# Substitutions in a minibinder against an MnmC-like methyltransferase domain

Target sequence: MEENSIRLITTSDGSHSLYNPQLKETYHSTHGALTESLHVFIKEGLELLVQEGCKQISILEVGFGTGLNALLVWDFALKHSDVQIHYETLEPFPLDQQLYQLLNYTTLFESHVSAEQFQSLHTAAWAEPQSLNENFTFVKHKTSLKDFRSEYKFNLVFYDAFAPSKQAEMWDVEALGCTYSMMDEKAVLVTYCAQGQFKRNLAGLGLQVETIDGPPGKKEMVRARK

Starting binder sequence: GLEELRRELRRAFRRHAPRFEREVRRAHARLGGSDRFWEALAEIQRRFLRAVERDVGPAFVKDQDLLVEFFLASAAILERIQ

Predicted starting complex, target first:
Amino acid sequence: MEENSIRLITTSDGSHSLYNPQLKETYHSTHGALTESLHVFIKEGLELLVQEGCKQISILEVGFGTGLNALLVWDFALKHSDVQIHYETLEPFPLDQQLYQLLNYTTLFESHVSAEQFQSLHTAAWAEPQSLNENFTFVKHKTSLKDFRSEYKFNLVFYDAFAPSKQAEMWDVEALGCTYSMMDEKAVLVTYCAQGQFKRNLAGLGLQVETIDGPPGKKEMVRARK
Amino acid sequence: GLEELRRELRRAFRRHAPRFEREVRRAHARLGGSDRFWEALAEIQRRFLRAVERDVGPAFVKDQDLLVEFFLASAAILERIQ
């Protein structure tokens, strides 16, 4: 393996993540990639909205990354036919096939999404809606957050960029303001990050900020509401 | 056009910014260092945004570039408050 190449790692729950040596950062928590995504994005985001009675959920994901969150939401949609999900995700630096074909997520739980279906999230055409099943539409965009424009509004945001220490510009007022502009009224934003300046930036946009229990290996996470 | 809306935004911002700054300074003095300050800041910012929107009209909040300009300008005020 070359010193400067992104490489596969196994996290504490047996799920894969990737290490970027240029950023000296992992795509997911080393304490469990699957466990973290299930807690932060599924439990504290998607399931919260379903518990509140939402039947129409529009998700904006900032950072497609490994595709793990999209996989978990697709699996959810297959199990909950009464919920309609529209999923849009942003990724300026997509993974090569050599990397995403090695990811083991579909083998680690009772997934209704096959390994071939998971691969199709990575091979899907850019900027084109894919009707993956009756209640799940997926669109991925090869763009940065600050360059993305949408007249569509989202009621759930998965904010899954690399940590502020590695990508500070993804957590500044400009980036978060762009995100705010695409949030519907009462939209929810979830992220693993609980940094104080980030929380201050969210409050400064007028969002209601909650600091809640984080996934294994993290003390806290953030949930914000418009 | 867009240039006219931008001029209106800047004018409305200048009109309402002194009250926004006073409210944030008062909240910071009373609540600084607590979770209650963050709740107050969010409410003060929502009021500021609504006041500017009343002057400029709803097109302001529908335009991402204008809305980000508003947030960057308000963030500059917040950075001066300790």
């Amino acid at each position: 393996m070359e010193e400067n190449s992104i490489r596969l790692i196994t996290t504490s729950d047996g799920s894969h993540s990737l290490y970027n040596p240029q950023l000296k950062e992992t795509y997911h928590s080393t304490h469990g990639a699957l466990t973290e995504s299930l807690h932060v994005f599924i439990k504290e985001g998607l399931e919260l909205l379903v518990q509140e009675g939402c039947k129409q959920i529009s998700i904006l994901e900032v950072g497609f990354g490994t595709g793990l969150n999209a996989l978990l939401v697709w699996d959810f949609a297959l199990k909950h036919s009464d919920v309609q999900i529209h999923y849009e995700t942003l990724e300026p630096f997509p993974l090569d096939q050599q990397l995403y074909q090695l990811l083991n997520y579909t083998t680690l739980f009772e997934s209704h999404v096959s390994a071939e279906q998971f691969q199709s999230l990575h091979t899907a055409a850019w900027a084109e809606p894919q009707s993956l099943n009756e209640n799940f539409t997926f669109v991925k965009h090869k763009t940065s957050l600050k360059d993305f424009r949408s007249e569509y509004k989202f009621n759930l945001v998965f904010y899954d960029a690399f940590a502020p220490s590695k990508q500070a510009e993804m957590w500044d007022v400009e980036a978060l303001g762009c995100t705010y502009s695409m949030m519907d009224e009462k939209a929810v934003l979830v992220t693993y990050c609980a940094q104080g300046q980030f929380k201050r930036n969210l409050a400064g946009l007028g969002l209601q900020v909650e600091t809640i229990d984080g996934p294994p290996g993290k003390k806290e996470m953030v949930r914000a509401r418009k | 056009g867009l240039e006219e809306l931008r001029r209106e935004l800047r004018r409305a911002f200048r009109r309402h910014a002194p009250r926004f700054e006073r409210e944030v300074r008062r909240a910071h003095a009373r609540l600084g260092g607590s979770d209650r300050f963050w709740e107050a800041l969010a409410e003060i910012q929502r009021r500021f945004l609504r006041a500017v929107e009343r002057d400029v009209g709803p097109a302001f909040v529908k335009d991402q570039d204008l809305l980000v300009e508003f947030f960057l300008a308000s963030a500059a005020i917040l950075e001066r408050i300790q």

The target came from an MnmC-like methyltransferase domain-containing protein of Cytophagia. The 82-residue binder met it with helices 2 and 4. Helix 2 lay mainly along target residues Lys199 to Gly206, where a helix runs into a loop. Helix 4 covered the target helix spanning Val173 to Ser181 and reached a loop at Phe148 and Arg149.

All structures and effects described here are computed predictions, untested by experiment. Each step made one substitution in the baseline, the best design up to that point.

## Step 1: leucine 41 to phenylalanine

Binder Leu41, in helix 2, rested against target Ala203 and Gly204. With phenylalanine there, predicted affinity was essentially unchanged, and the baseline was kept. The binder took a different pose, however, with Phe41 against target Thr10, so the result did not show that the ring fitted the original site.

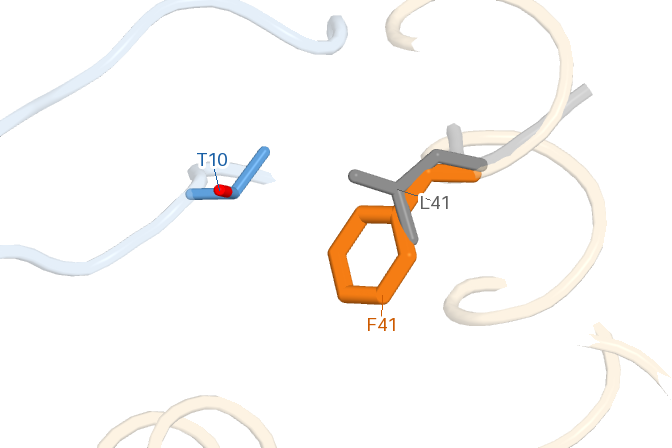
Leucine 41 to phenylalanine near target Thr10, with the old binder laid onto the new pose, the old side chain gray, the new one orange and the target blue. Only one of the repeated predictions is pictured each time, with dashes for its possible hydrogen bonds; a bond that most other predictions lack is treated as absent in the text.

## Step 2: leucine 67 to phenylalanine

In helix 4, binder Leu67 lay against target Tyr180 and Ser181. Predicted binding was much weaker with phenylalanine. The ring met the same residues without finding new partners, which suggested that its rigid bulk suited this surface less well than the branched leucine.

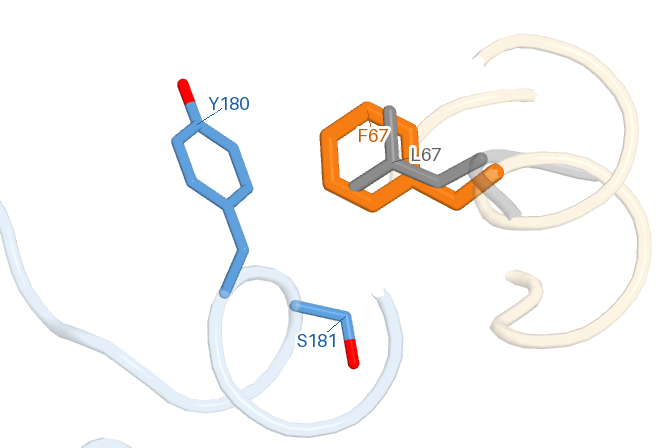
Leucine 67 to phenylalanine, beside target Tyr180 and Ser181.

## Step 3: glutamine 45 to histidine

Binder Gln45, in helix 2, hydrogen-bonded to the backbone of target Gly204 and lay along Gly204, Leu205 and Gly206. Histidine was predicted to destabilize the complex severely. The variant could not be placed reliably, leaving its contacts uncertain. Although histidine is polar, its ring may not have reproduced the reach and geometry of the glutamine amide.

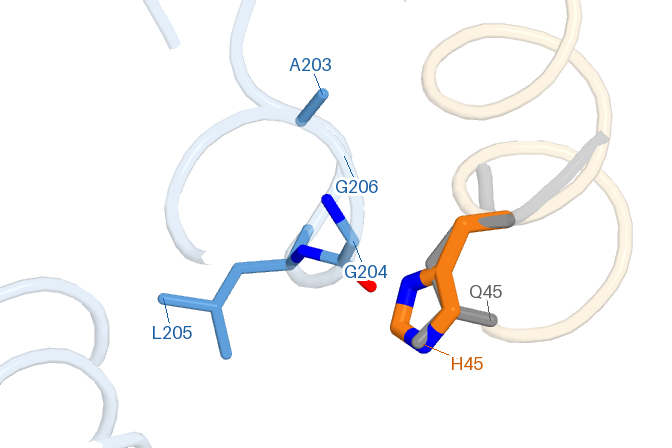
Glutamine 45 to histidine, with target Ala203 through Gly206.

## Step 4: alanine 42 to methionine

The methyl group of binder Ala42, in helix 2, sat against target Gly206. Predicted affinity fell sharply with methionine, although the longer chain touched target Leu207 and Gln208 as well as Gly206. A small residue probably let the helix approach the loop closely, and the added contacts may have come with crowding.

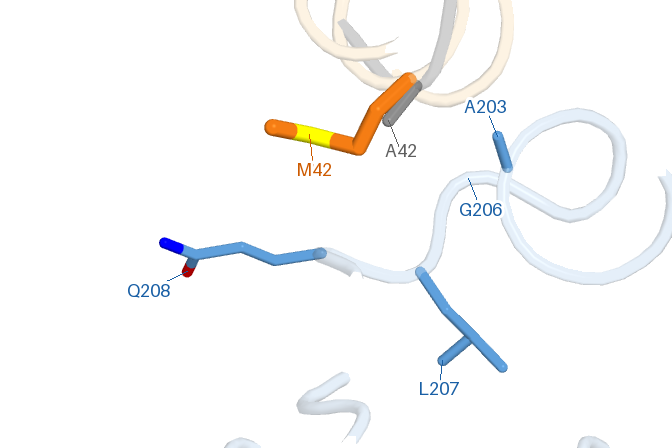
Alanine 42 to methionine, near target Ala203, Gly206, Leu207 and Gln208.

## Step 5: phenylalanine 71 to histidine

Binder Phe71, in helix 4, spanned target Tyr180 and Leu205. The predicted effect of histidine was strongly negative. His71 kept both partners, but binder Gln64 lost its contact with target Cys178 and its hydrogen bond to Ser181, and binder Val68 parted from target Glu174. A smaller, polar ring was likely a poor match for this hydrophobic patch.

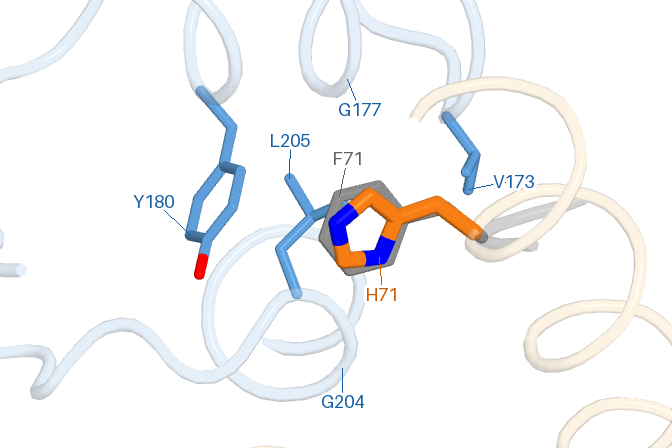
Phenylalanine 71 to histidine, among target residues including Tyr180 and Leu205.

## Step 6: leucine 41 to histidine

Histidine replaced binder Leu41, which covered target Ala203 and Gly204. Predicted binding weakened greatly. The pose shifted, and His41 only grazed those residues. An alanine methyl group and a glycine offer no side-chain partner for a polar ring, so leucine probably made the better cover.

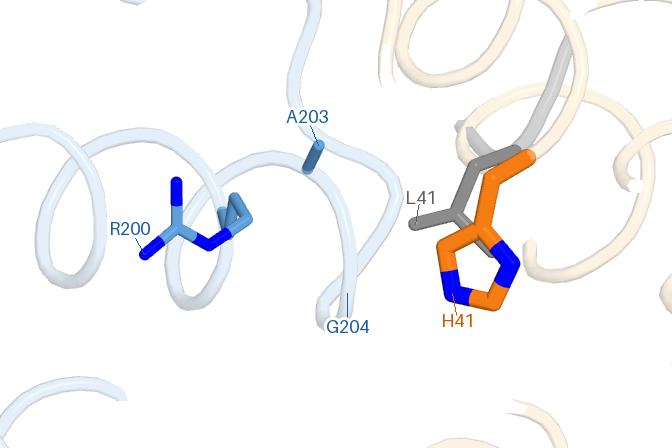
Leucine 41 to histidine, with target Arg200, Ala203 and Gly204.

## Step 7: glutamate 79 to alanine

Binder Glu79, in helix 4, had no persistent contact with the target. Predicted affinity rose with alanine, and this variant became the baseline. Ala79 had no lasting target partner either, so direct contacts did not explain the gain. Alanine's high helix propensity or the removal of a negative charge may have helped.

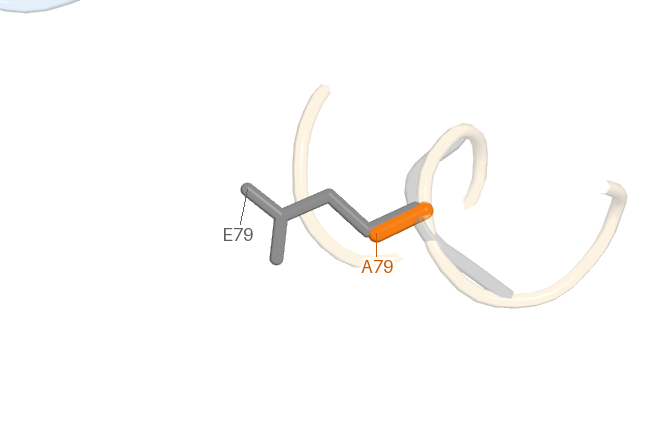
Glutamate 79 to alanine, with no target residue close enough to draw.

## Step 8: leucine 49 to isoleucine

Binder Leu49, in helix 2, leaned on target Tyr180. The predicted effect of isoleucine was roughly neutral, and leucine stayed. Ile49 made only glancing contact with target Tyr180 and Leu205, suggesting that close packing at this position contributed little.

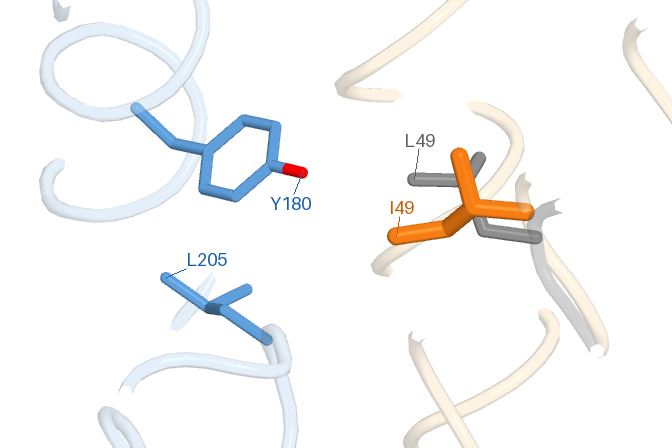
Leucine 49 to isoleucine, beside target Tyr180 and Leu205.

## Step 9: valine 68 to alanine

In helix 4, binder Val68 nestled against target Glu174, Gly177 and Cys178. Alanine made predicted binding much weaker. Ala68 held no consistent target contact, binder Leu49 left target Tyr180, and binder Gln64 lost both target Cys178 and its hydrogen bond to the Phe148 backbone. Binder Trp38 did gain contact with target Lys199. Valine probably filled a hollow over target Gly177 that a methyl group could not.

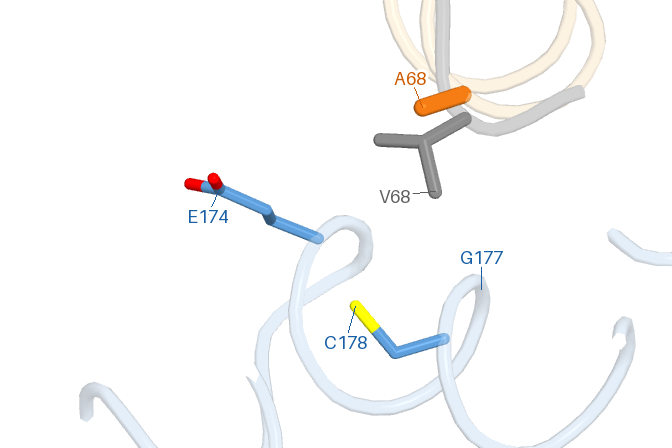
Valine 68 to alanine, facing target Glu174, Gly177 and Cys178.

## Step 10: leucine 72 to asparagine

Binder Leu72, a turn further along helix 4, contacted target Val173 and Glu174. Predicted affinity fell with asparagine. Asn72 merely brushed those residues, and binder Leu49 lost contact with target Tyr180. The polar amide likely could not replace leucine's hydrophobic contact with the target valine.

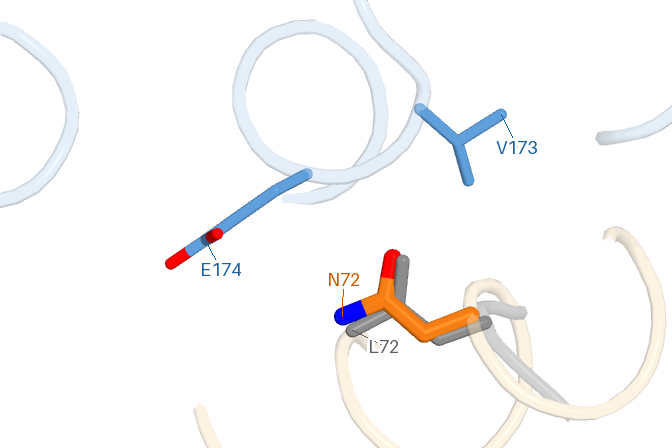
Leucine 72 to asparagine, next to target Val173 and Glu174.

## Step 11: arginine 46 to serine

Binder Arg46, in helix 2, lay against target Gly206 and hydrogen-bonded to its backbone. Serine had a strongly negative predicted effect. No dependable pose emerged, so the explanation remained tentative, but serine was probably too short to reach the backbone that arginine had engaged.

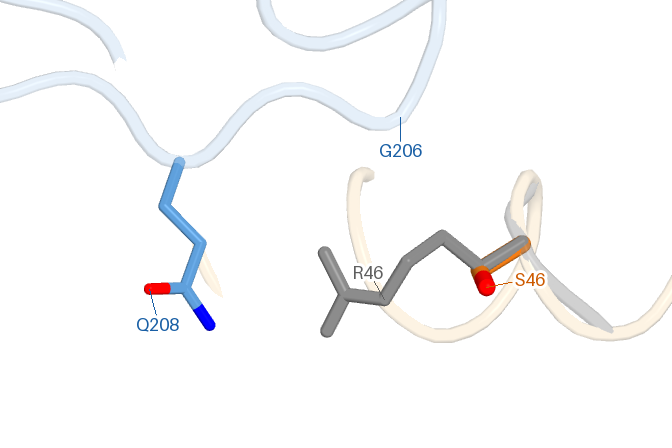
Arginine 46 to serine near target Gly206 and Gln208, with the variant laid onto the earlier design's pose.

## Step 12: valine 68 to asparagine

Asparagine replaced binder Val68, which sat against target Glu174, Gly177 and Cys178. The substitution was predicted to destabilize the complex. Asn68 only skimmed target Glu174 and Gly177. Binder Leu49 and Phe71 lost target Tyr180 and Gly177, respectively, while the backbone of binder Leu78 gained a hydrogen bond to target Arg200. The penalty was milder than with alanine, perhaps because asparagine kept some bulk while lacking valine's nonpolar fit.

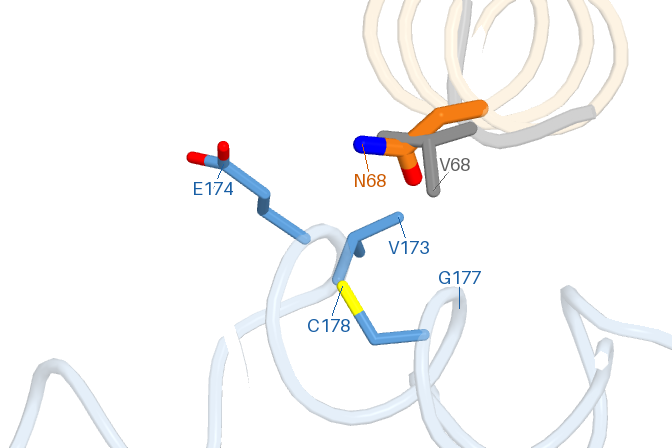
Valine 68 to asparagine, with target Val173, Glu174, Gly177 and Cys178.

## Step 13: leucine 67 to phenylalanine, with Ala79 present

Binder Leu67, still against target Tyr180 and Ser181, was changed to phenylalanine in the Ala79 baseline. Predicted affinity dropped steeply. Phe67 retained both partners, but binder Leu49 lost target Tyr180, and binder Val68 and Phe71 lost target Gly177. The larger ring may have propped helix 4 away from the surface.

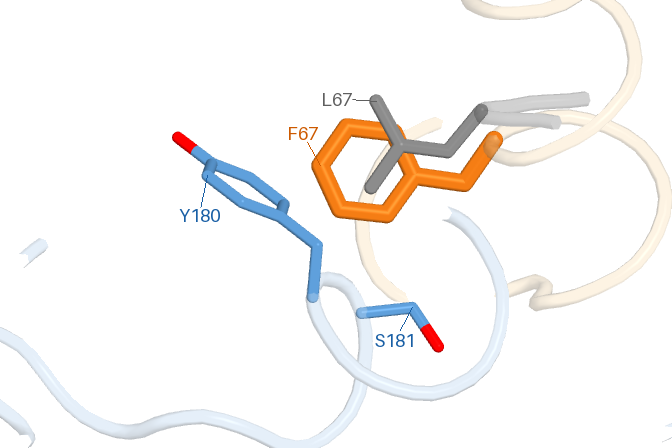
Leucine 67 to phenylalanine, alongside target Tyr180 and Ser181.

## Step 14: serine 74 to tyrosine

Binder Ser74, in helix 4, made only faint contact with target Gly204. With tyrosine, predicted binding was far weaker, and the binder's placement became uncertain. A light contact need not mean spare room, and the space around the serine may have been too narrow for an aromatic ring.

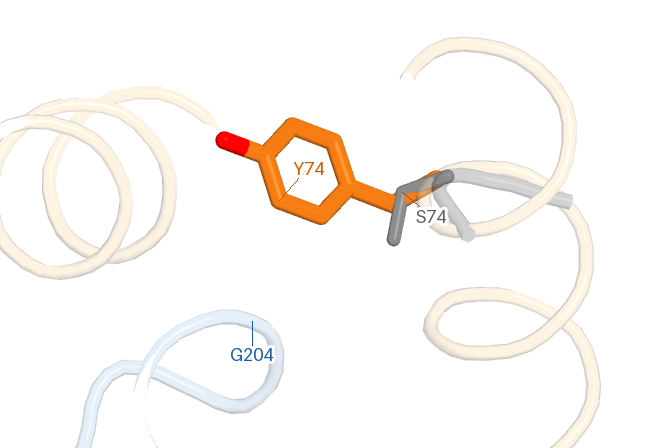
Serine 74 to tyrosine, with target Gly204.

## Step 15: phenylalanine 71 to alanine

In this baseline, binder Phe71 touched target Gly177 as well as Tyr180 and Leu205. Alanine was predicted to destabilize the complex greatly. Ala71 kept just marginal contact with target Val173 and Leu205, binder Leu49 lost target Tyr180, and binder Gln64 lost its hydrogen bond to target Ser181. Together with the histidine result, this suggested that the position needed both size and hydrophobicity.

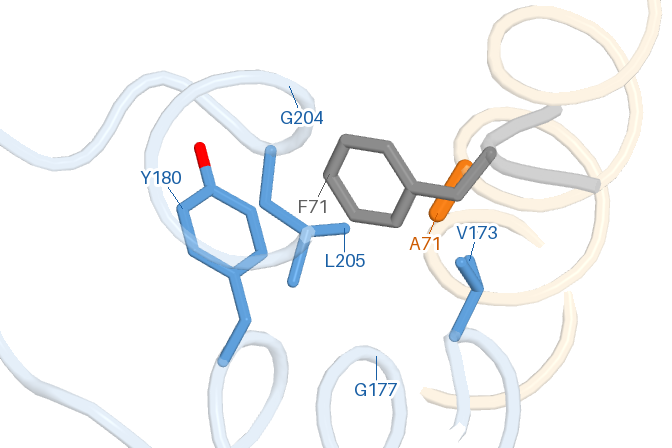
Phenylalanine 71 to alanine, among target Val173, Gly177, Tyr180, Gly204 and Leu205.

## Step 16: leucine 41 to phenylalanine, with Ala79 present

Binder Leu41, over target Ala203 and Gly204, was changed to phenylalanine in the Ala79 baseline. This time predicted affinity fell sharply. Phe41 touched only target Gly204, and binder Leu72 and Ala75 lost target Glu174 and Val173, respectively, although binder Gln64 gained a hydrogen bond to target Arg149. The ring seemed to fit this site poorly, since its neutral result in step 1 had come with a different pose.

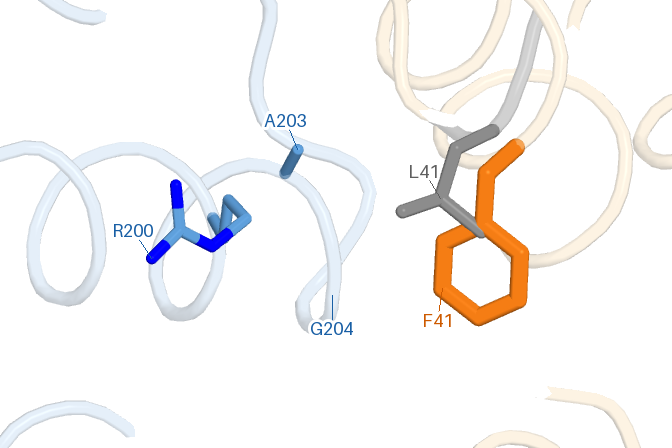
Leucine 41 to phenylalanine, near target Arg200, Ala203 and Gly204.

## Step 17: glutamine 45 to isoleucine

Isoleucine replaced binder Gln45, which ran along target Gly204 to Gly206 and hydrogen-bonded to the Gly204 backbone. The predicted effect was large and negative. Ile45 made no sustained target contact, and its side chain could not form a hydrogen bond. As with histidine, the likely cause was the loss of an amide well placed to meet the target backbone. Binder Phe71 also lost target Gly177.

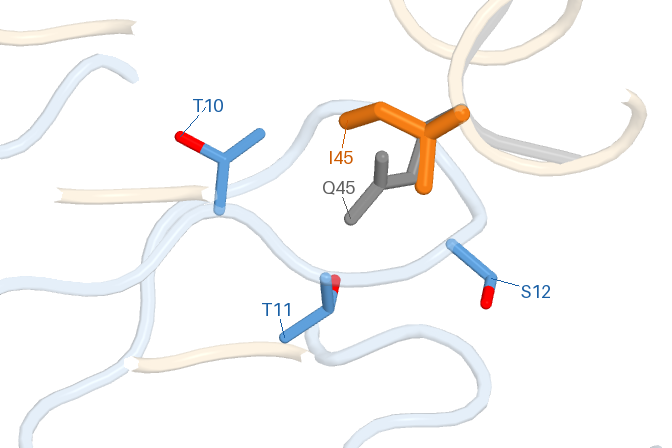
Glutamine 45 to isoleucine with target Thr10, Thr11 and Ser12, the old binder laid onto the new pose.

## Step 18: tryptophan 38 to tyrosine

In the baseline, binder Trp38 of helix 2 rested on target Arg200 and Ala203. Predicted binding was stronger with tyrosine, and the substitution was kept. Tyr38 retained those partners, added target Lys199 and hydrogen-bonded to the backbone of Gly196. The backbones of binder Leu78 and Ile81 also gained hydrogen bonds to target Arg200.

In exchange, binder Leu49 and Phe71 lost target Tyr180 and Gly177, respectively, and binder Gln64 lost its hydrogen bond to target Phe148. Tyrosine probably helped by preserving an aromatic face while adding a hydroxyl that could reach the target backbone.

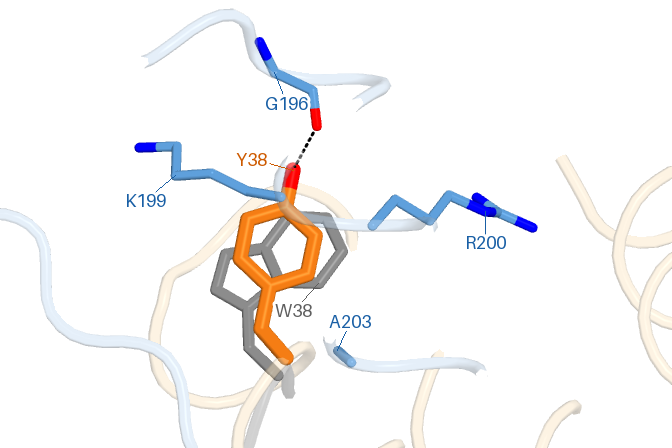
Tryptophan 38 to tyrosine, with target Gly196, Lys199, Arg200 and Ala203.

## The final design

The best design combined glutamate 79 to alanine with tryptophan 38 to tyrosine. Its predicted binding was much stronger than that of the starting binder, and its interface was modelled with confidence.

Final binder sequence: GLEELRRELRRAFRRHAPRFEREVRRAHARLGGSDRFYEALAEIQRRFLRAVERDVGPAFVKDQDLLVEFFLASAAILARIQ

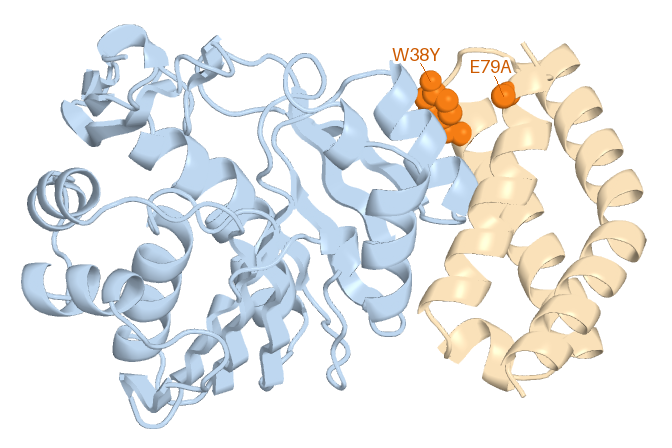
The whole final complex, with the target pale blue, the binder pale orange and the substituted side chains, Tyr38 and Ala79, as orange spheres.

## What this target wants from a binder

Along binder helix 2, the predictions favored side chains able to hydrogen-bond to exposed target backbone: Tyr38 to target Gly196, Gln45 to target Gly204 and Arg46 to target Gly206. Between them, they favored an aliphatic Leu41 and a small Ala42.

Along binder helix 4, they favored hydrophobic residues of matched size: Leu67 against target Tyr180 and Ser181, Val68 over target Gly177, Phe71 across target Tyr180 and Leu205, and Leu72 on target Val173. The final model also kept a hydrogen bond from binder Gln64 to target Ser181 and a salt bridge from binder Asp65 to target Arg149, though neither position was varied. Binder position 49 tolerated isoleucine, and alanine was preferred to glutamate at position 79 without a clear structural reason.

The predictions argued against extra bulk at binder positions 41, 42, 67 and 74, against smaller or polar residues at 68, 71 and 72, and against giving up the long hydrogen-bond donors at 45 and 46. On this glycine-rich surface, they appeared to favor a close fit and well-placed bonds to the target backbone over larger side chains.